# Fitting a helical minibinder to the edge of a DJ-1/PfpI family protein

The site on this bacterial DJ-1/PfpI family protein posed a mixed chemical problem. Nonpolar side chains lay beside an acidic group and exposed backbone, so a binder had to cover greasy surface while replacing the water around polar atoms.

Target sequence: MQIAVLIFDQVTALEAVVPYEVLSRLPLAQVTFVNERIGQVRCDTGRLALTADAVLDELPHPDVIVVPGGAGRHRHMGNGSVHRWLRSASHTATWVFGVGEGSLILAAAGVLHGRGVATSHDCLREEIERLGALPVQARAHIDGICATAADAASAVDLALEVARRTAGTEATDRIRDQLASLPTVIPAAGDRN

Starting binder sequence: GMTFDEVYEEGKKMVEDGEEKLDIFRFLFQQLAKSDESGDEETAEQFQEIFNEIRELWYESRQ

A model of the two together, with the target as the first chain:
């Protein structure tokens, strides 16, 4: 299962990495970070870099597309290479996964047309509607192949639900266990073990 | 349970029958879960090869 995670200059790292950390643990998953150019992109915090291993045209038919947001999303709202790739590549995707303002990039490309889209920000609701999507006041939402999370924290649960719908409950439970695999040796208040 | 050859032939038949891409992937994941209860790395590698082959057959059928 080919998973393309879009990254770009001034991406919010958590919005790319959270879906990656969940979906990459599917037993048949092959994840590639993609950008307009191979190499490093600087995250919007300024100190972290993510590396793109492929250009967009090397993955014309991904099975899953992950689109993060960030301060750099403004560069991808018009008819550019990211916009054109999203329009084309979404036709054969089983999932399109938007996080935060990454849903605006997807909506601008027409991928979310007529779809319910999770949003927690009133200022983004009008732009989602203008771009032809239907804002839903929810942290996470699934409408057909479109999975959207309002933020990186909500993207954890959304990615687990995508995993469950794709590979079933047992595979998802293993992912959950892997993400929390180290036992704590520092007892919480009220722990009786 | 199904052999690797039986999984491949069923996945290929699902592609030929025009089944939905996600339903074909769910079938392959279900067969992996049944065969990989012990976490055998060789079993997982064999399913990865079958998955990639069935995926490519699906894309070829859409052209």
């Amino acid at each position: 299962m080919q998973i393309a995670v879009l990254i770009f200059d001034q991406v919010t790292a958590l919005e790319a990495v959270v879906p990656y950390e969940v979906l990459s643990r599917l037993p048949l998953a092959q994840v590639t970070f993609v950008n307009e150019r191979i190499g490093q992109v600087r995250c919007d915090t300024g100190r972290l870099a993510l590396t793109a291993d492929a250009v967009l045209d090397e993955l014309p038919h991904p099975d899953v597309i992950v689109v993060p947001g960030g301060a750099g999303r403004h560069r991808h709202m018009g008819n550019g290479s990211v916009h054109r790739w999203l329009r084309s590549a979404s036709h054969t995707a089983t999932w399109v996964f938007g996080v935060g303002e990454g849903s605006l990039i997807l909506a601008a490309a027409g991928v979310l047309h007529g779809r319910g889209v999770a949003t927690s920000h009133d200022c983004l609701r009008e732009e989602i509607e203008r771009l032809g999507a239907l804002p839903v006041q929810a942290r996470a939402h699934i409408d057909g192949i479109c999975a959207t999370a309002a933020d990186a924290a909500s993207a954890v649960d959304l990615a687990l639900e995508v995993a469950r719908r794709t590979a079933g409950t047992e595979a998802t439970d293993r992912i959950r266990d892997q993400l929390a695999s180290l036992p704590t040796v520092i007892p919480a208040a009220g722990d009786r073990n | 349970g199904m052999t690797f050859d039986e999984v491949y032939e069923e996945g290929k038949k699902m592609v030929e029958d025009g089944e939905e891409k996600l339903d074909i992937f769910r079938f392959l994941f279900q067969q992996l879960a049944k065969s990989d209860e012990s976490g055998d790395e060789e079993t997982a590698e064999q399913f990865q090869e079958i998955f990639n082959e069935i995926r490519e057959l699906w894309y070829e059928s859409r052209q």

All structures and binding outcomes here came from computation rather than measurement. The 63-residue binder faced the target with its second and third helices. Each variant was compared with the baseline, the best design up to that point.

## F25V+Q48A

F25V+Q48A left predicted binding about level, so the baseline stayed. On helix 2, Phe25 had covered target Met1, Asp63 and Thr94, whereas valine only grazed Thr94 and Thr166. On helix 3, Ala48 nearly lost touch with target Leu28, but binder Phe47 moved against it, perhaps compensating.

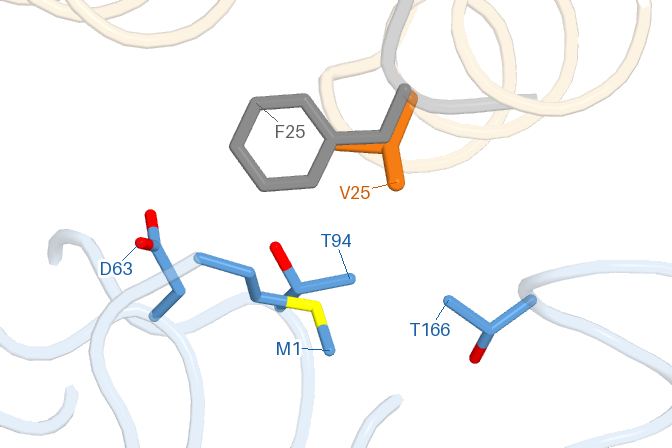
F25V near target Met1, Asp63, Thr94 and Thr166, with the old side chain gray, the new one orange and target residues blue. Each close-up shows one of several predicted models, with close polar atoms joined by dashes; the description keeps to bonds found in a majority of the models.

## F51Y

F51Y made no appreciable difference in silico and was not kept. Tyrosine preserved this helix 3 position's contacts with target Met1 and Leu28 and added a hydrogen bond to Asp63. Binder Phe25 lost Met1 and Asp63, possibly cancelling the gain.

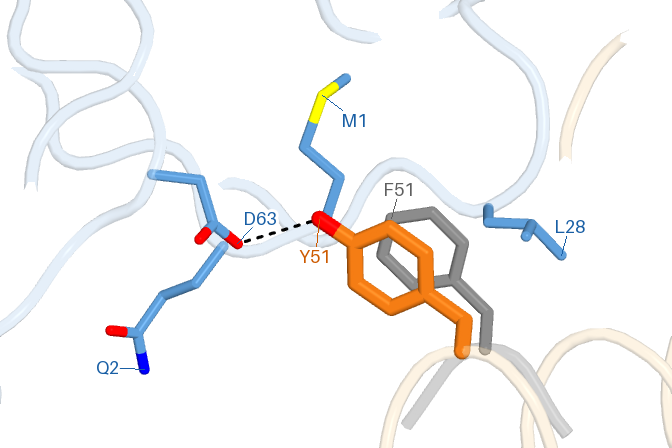
F51Y with target Met1, Leu28 and Asp63.

## F29Y

F29Y was predicted to boost binding greatly and became the baseline. The helix 2 ring gave up target Met1 but stayed against Pro27, Leu28, Thr166 and Ala167, and gained a hydrogen bond to the Pro27 backbone. The added hydroxyl probably satisfied a backbone carbonyl while preserving most of the nonpolar fit.

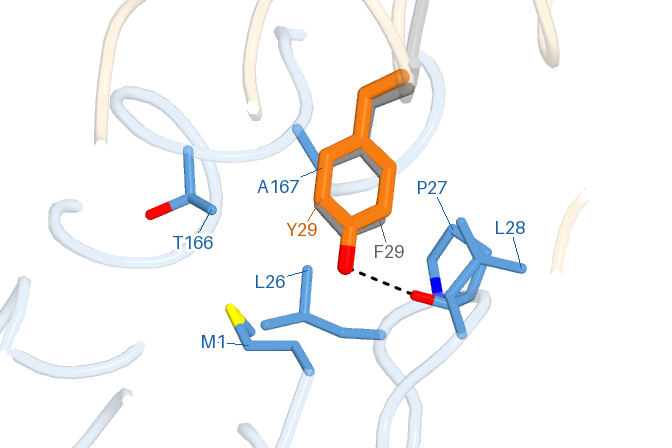
F29Y among target Pro27, Leu28, Thr166 and Ala167.

## L22T

L22T came out behind in the prediction and was dropped. Leu22, on helix 2, had spanned target Thr94, Trp95 and Thr166; the shorter, more polar threonine reached only Thr94. Binder Arg26 also lost its hydrogen bond to the target Arg165 backbone. Leucine's nonpolar reach seemed to help seat this end of the helix.

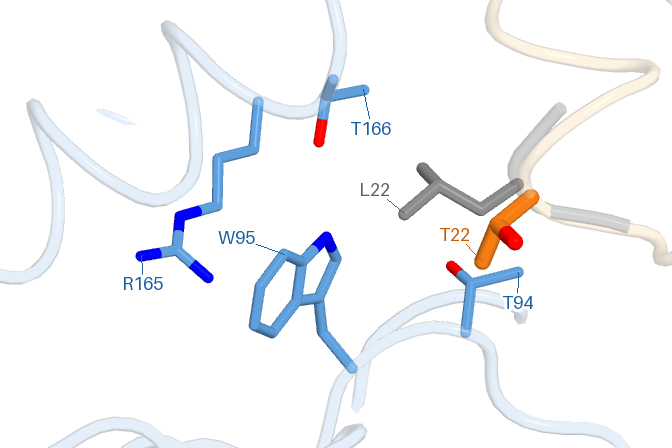
L22T beside target Thr94, Trp95 and Thr166.

## R55Y

With R55Y, the design was expected to be a much weaker binder, and it was discarded. From helix 3, Arg55 had formed a salt bridge with target Asp63 and hydrogen bonds to Gln2 and the His61 backbone. The variant could not be placed reliably, so its contacts were unknown, but a neutral ring could not have replaced the charge pairing.

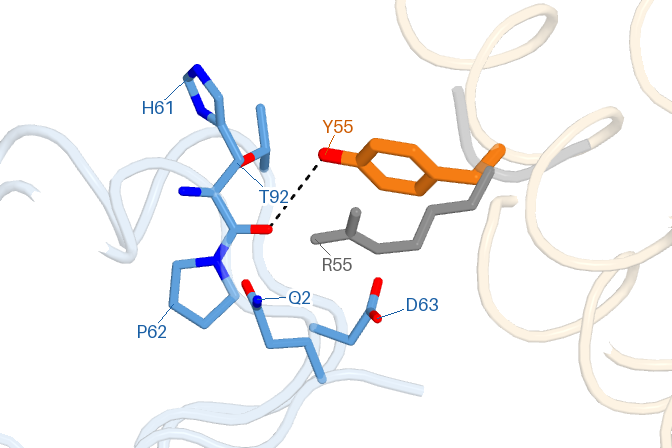
R55Y with target Gln2, His61 and Asp63.

## R26Q

R26Q performed on a par with the baseline in silico and was not adopted. Glutamine kept the hydrogen bond from helix 2 to the target Arg165 backbone, though it lost contact with Thr166. A neutral donor apparently sufficed here.

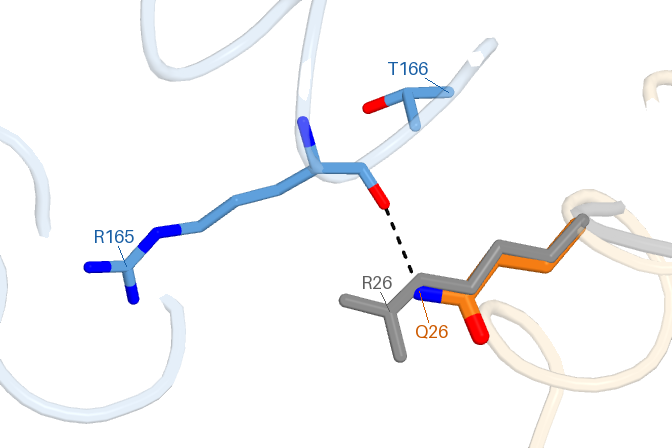
R26Q next to target Arg165 and Thr166.

## K21R

Although it conserved charge, K21R was predicted to diminish binding sharply and was rejected. Lys21, on helix 2, had joined a salt bridge to target Asp63 with a hydrogen bond to the Thr92 backbone. Arginine kept the latter and bonded to Thr94 but lost the salt bridge, while binder Tyr29 slipped off target Leu28. The larger charged group probably fitted this space poorly.

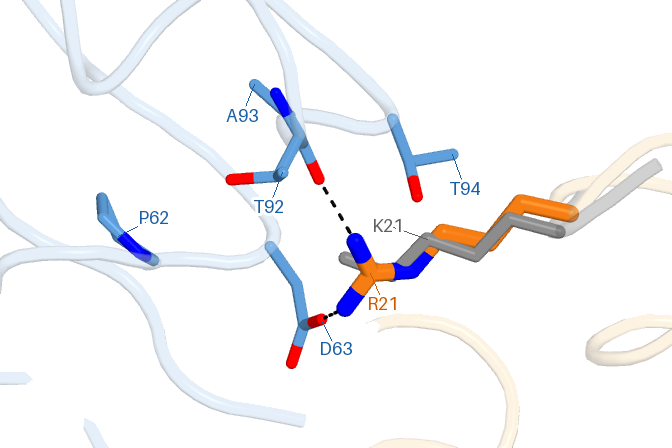
K21R near target Asp63, Thr92 and Thr94.

## F51V

F51V underperformed badly in silico, leaving the baseline in place. Phenylalanine had rested against target Met1 and Leu28, which valine scarcely reached. The short, branched side chain likely left a gap over this nonpolar patch.

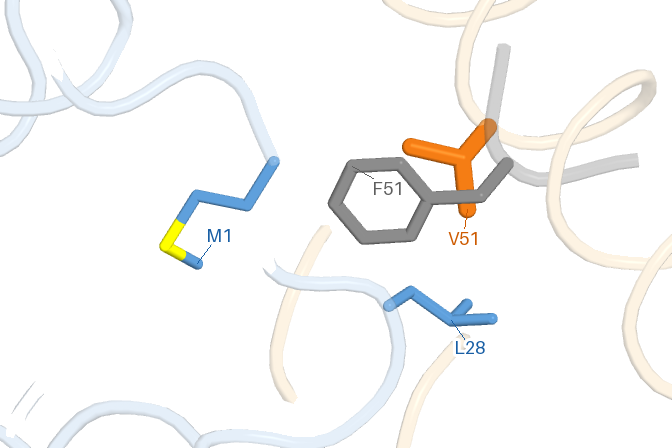
F51V facing target Met1 and Leu28.

## F47W

Predicted binding held steady with F47W, which was not carried forward. The larger ring on helix 3 turned a glancing contact with target Leu28 into a full one. However, binder Tyr29 lost Leu28 and binder Arg55 lost its packing against target Gln2, suggesting that contact had merely been redistributed.

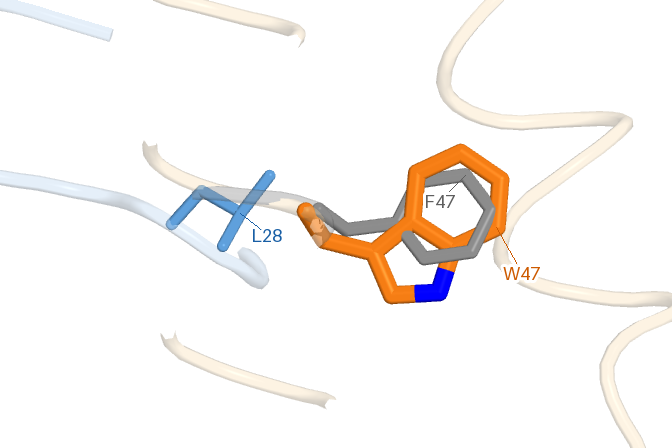
F47W beside target Leu28.

## F25Y

F25Y was expected to bind about as well as the baseline, which stood. Tyrosine retained target Met1 and Asp63, reached Thr94 and hydrogen-bonded to Asp63. That carboxylate already had binder Lys21 and Arg55 as partners, so another donor may have added little.

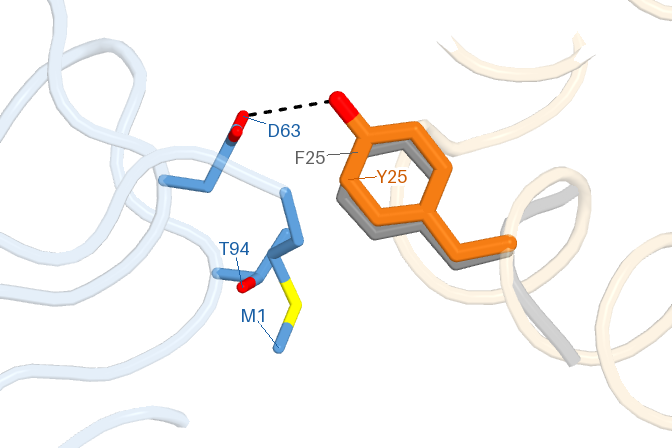
F25Y with target Met1, Asp63 and Thr94.

## Y29W+R62Y

Y29W+R62Y came out far behind in the prediction and was set aside. Trp29 reached target Leu26 but lost Thr166 and the hydrogen bond to the Pro27 backbone. Binder Tyr62, at the end of helix 3, settled against target Thr92, which arginine had only brushed. The lost hydrogen bond was a plausible cause, though neither mutation was tested alone.

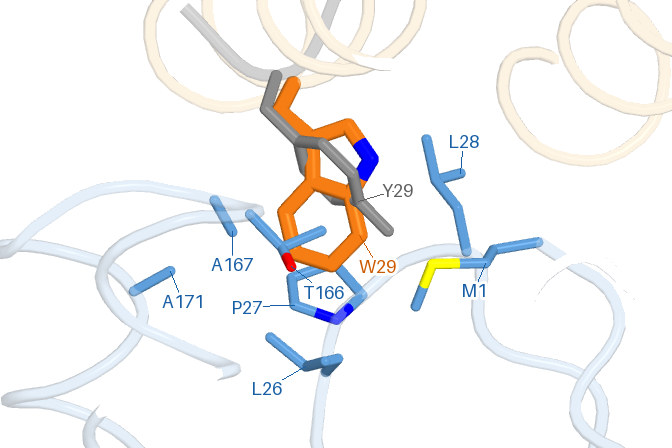
Y29W among target Leu26, Pro27, Leu28 and Thr166.

## L32F+F51M

L32F+F51M outperformed the baseline in silico, and both mutations were carried forward. On helix 2, Phe32 covered target Pro27 and Leu28, as leucine had. Met51 kept Leu28 but lost Met1 in this model, and binder Phe47 gained contact with Leu28. A larger ring paired with a flexible chain may have fitted better around Leu28, but their contributions could not be separated.

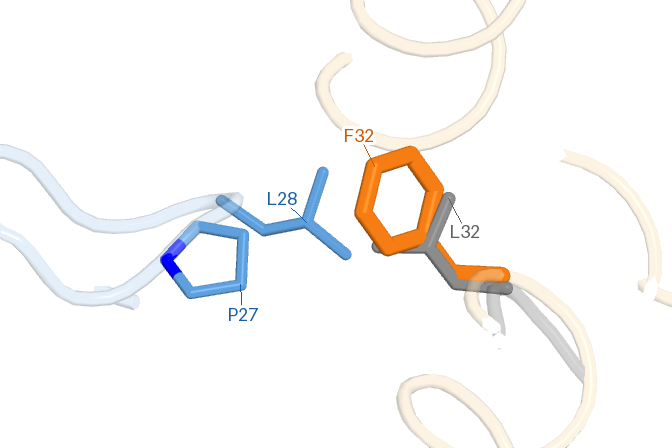
L32F against target Pro27 and Leu28.

## K21Q+Y59G

K21Q+Y59G was expected to be a far weaker binder and was not retained. Gln21 touched target Thr92 but lacked lysine's salt bridge and backbone hydrogen bond. On helix 3, Gly59 lost tyrosine's contacts with target His61 and Thr92, and the binder shifted on the target. Either loss could have contributed, as could glycine's tendency to loosen helices.

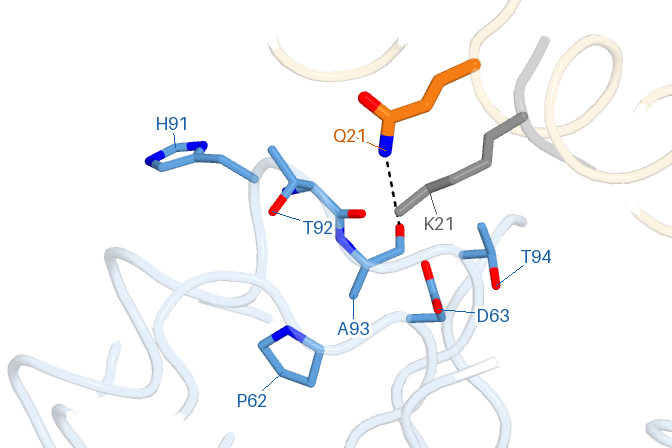
K21Q near target Asp63, Thr92 and Thr94.

## Q63A

Q63A had no evident effect on predicted binding, and the baseline was unchanged. This was the binder's last residue, and neither glutamine nor alanine made lasting contact with the target.

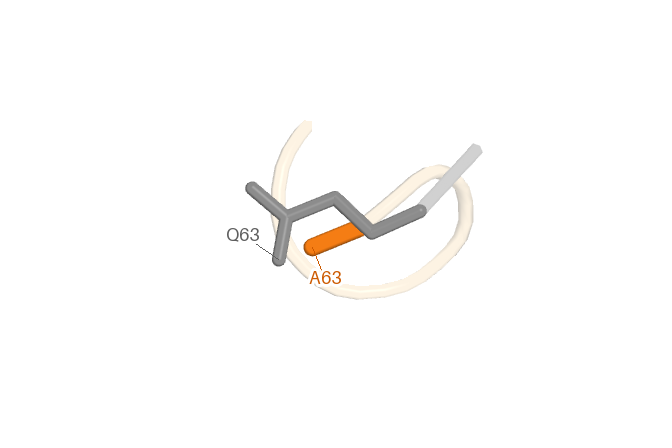
Q63A, with no target residue close enough to be drawn.

## K21L

K21L was predicted to diminish binding and was dropped. Leucine leaned on target Thr94 but could form neither the Asp63 salt bridge nor the Thr92 backbone bond. Every replacement for binder Lys21 had lost that salt bridge, pointing to a need for a well-placed charge, though the contacts did not explain why leucine cost less than arginine.

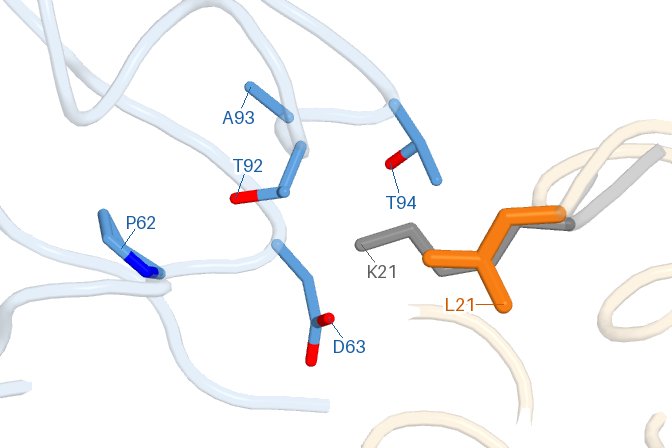
K21L beside target Asp63, Thr92 and Thr94.

## W58F

W58F came out ahead in the prediction and became the baseline. Both rings touched target Thr92 from helix 3, so the contact changes lay elsewhere. Binder Gln48 gained a hydrogen bond to target Gln30, and binder Leu22 and Arg26 picked up packing against target Trp95 and Arg165, respectively. Binder Arg55 lost its bond to the target His61 backbone. The smaller ring may have let the helices settle more favorably.

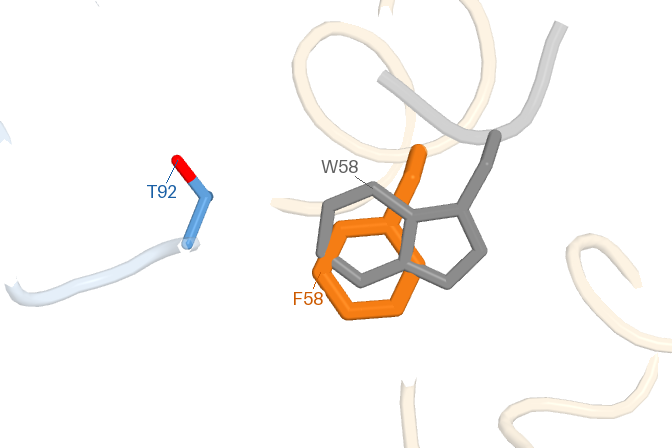
W58F next to target Thr92.

## Q48A

On its own, Q48A underperformed by a wide margin in silico and was rejected. Gln48 had lain against target Leu28 and Gln30, hydrogen-bonding to the latter, whereas alanine held no stable contact. Binder Glu56 also lost a hydrogen bond to target His61. The mutation had been tolerated alongside F25V, when the Gln30 bond was absent, so glutamine's value probably depended on its surroundings.

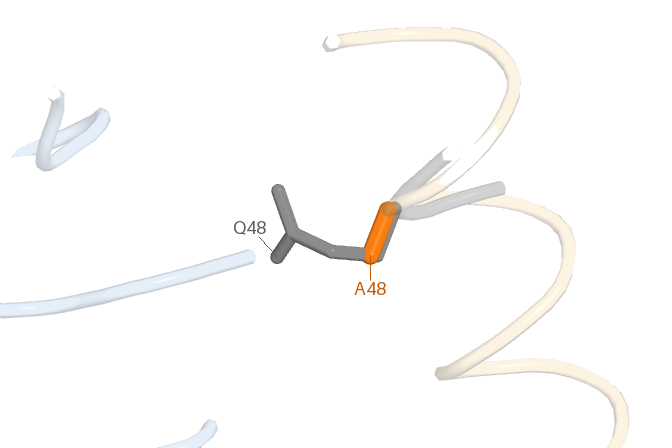
Q48A, with the old binder laid onto the new pose and no target residue close enough to be drawn.

## Y29V+Y59Q

Y29V+Y59Q was predicted to diminish binding severely, so the baseline remained. Val29 kept target Pro27 and Ala167 but lost Leu28, Thr166 and the backbone hydrogen bond. Gln59 still touched target His61, while binder Gln48 and Glu56 lost their hydrogen bonds to the target. Position 29 seemed the likelier cause, although the pairing left this unproven.

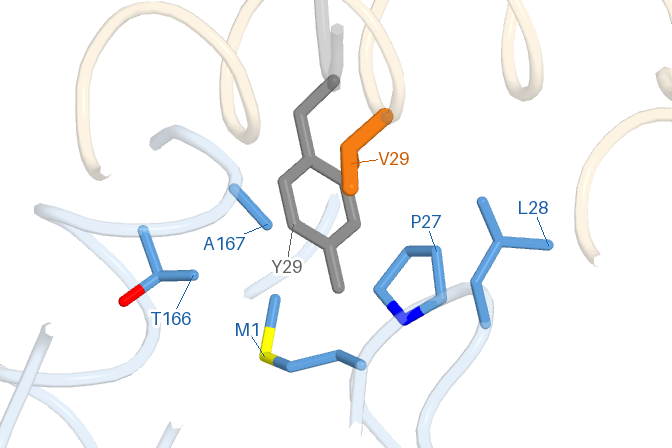
Y29V with target Pro27, Leu28, Thr166 and Ala167.

## The final design and what this target wants

The best design carried F29Y+L32F+F51M+W58F. It was expected to be a much stronger binder than the start, and its interface was modelled with confidence.

Final binder sequence: GMTFDEVYEEGKKMVEDGEEKLDIFRFLYQQFAKSDESGDEETAEQFQEIMNEIRELFYESRQ

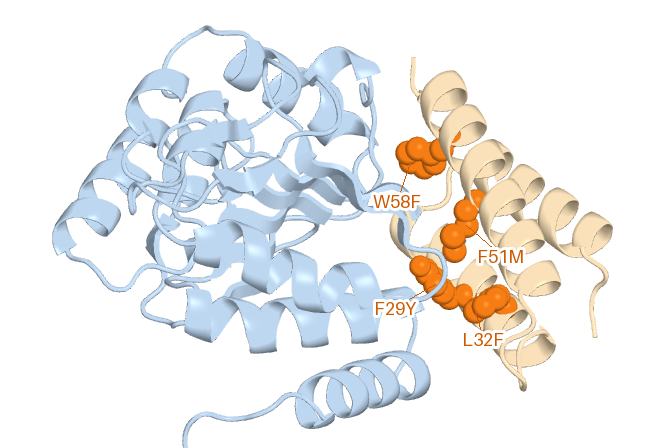
The whole final complex, with the target pale blue, the binder pale orange and side chains that differ from the start shown as orange spheres.

The predictions favored polar groups placed precisely around a nonpolar patch. Binder Tyr29 gave the clearest gain, covering target Pro27, Leu28, Thr166 and Ala167 while hydrogen-bonding to the backbone. Target Asp63 was best served by lysine at binder position 21 and arginine at 55. In the final arrangement, binder Gln48 was also favored as a partner for target Gln30.

The nonpolar positions called for suitable size. The models favored leucine at binder position 22, against target Thr94, Trp95 and Thr166, and phenylalanine over tryptophan at 58. Binder Phe32 and Met51 were favored as a pair around target Leu28, with Met51 also reaching target Met1 in the final model. Binder positions 25, 26, 47 and 63 tolerated the replacements tried.

The predictions argued against short side chains at binder positions 22 and 51, and against losing either salt bridge, even through a lysine-to-arginine swap. Replacing binder Tyr29 also looked unwise, though it was only tried alongside other mutations. Extra hydroxyls directed at the already paired target Asp63 brought no predicted benefit.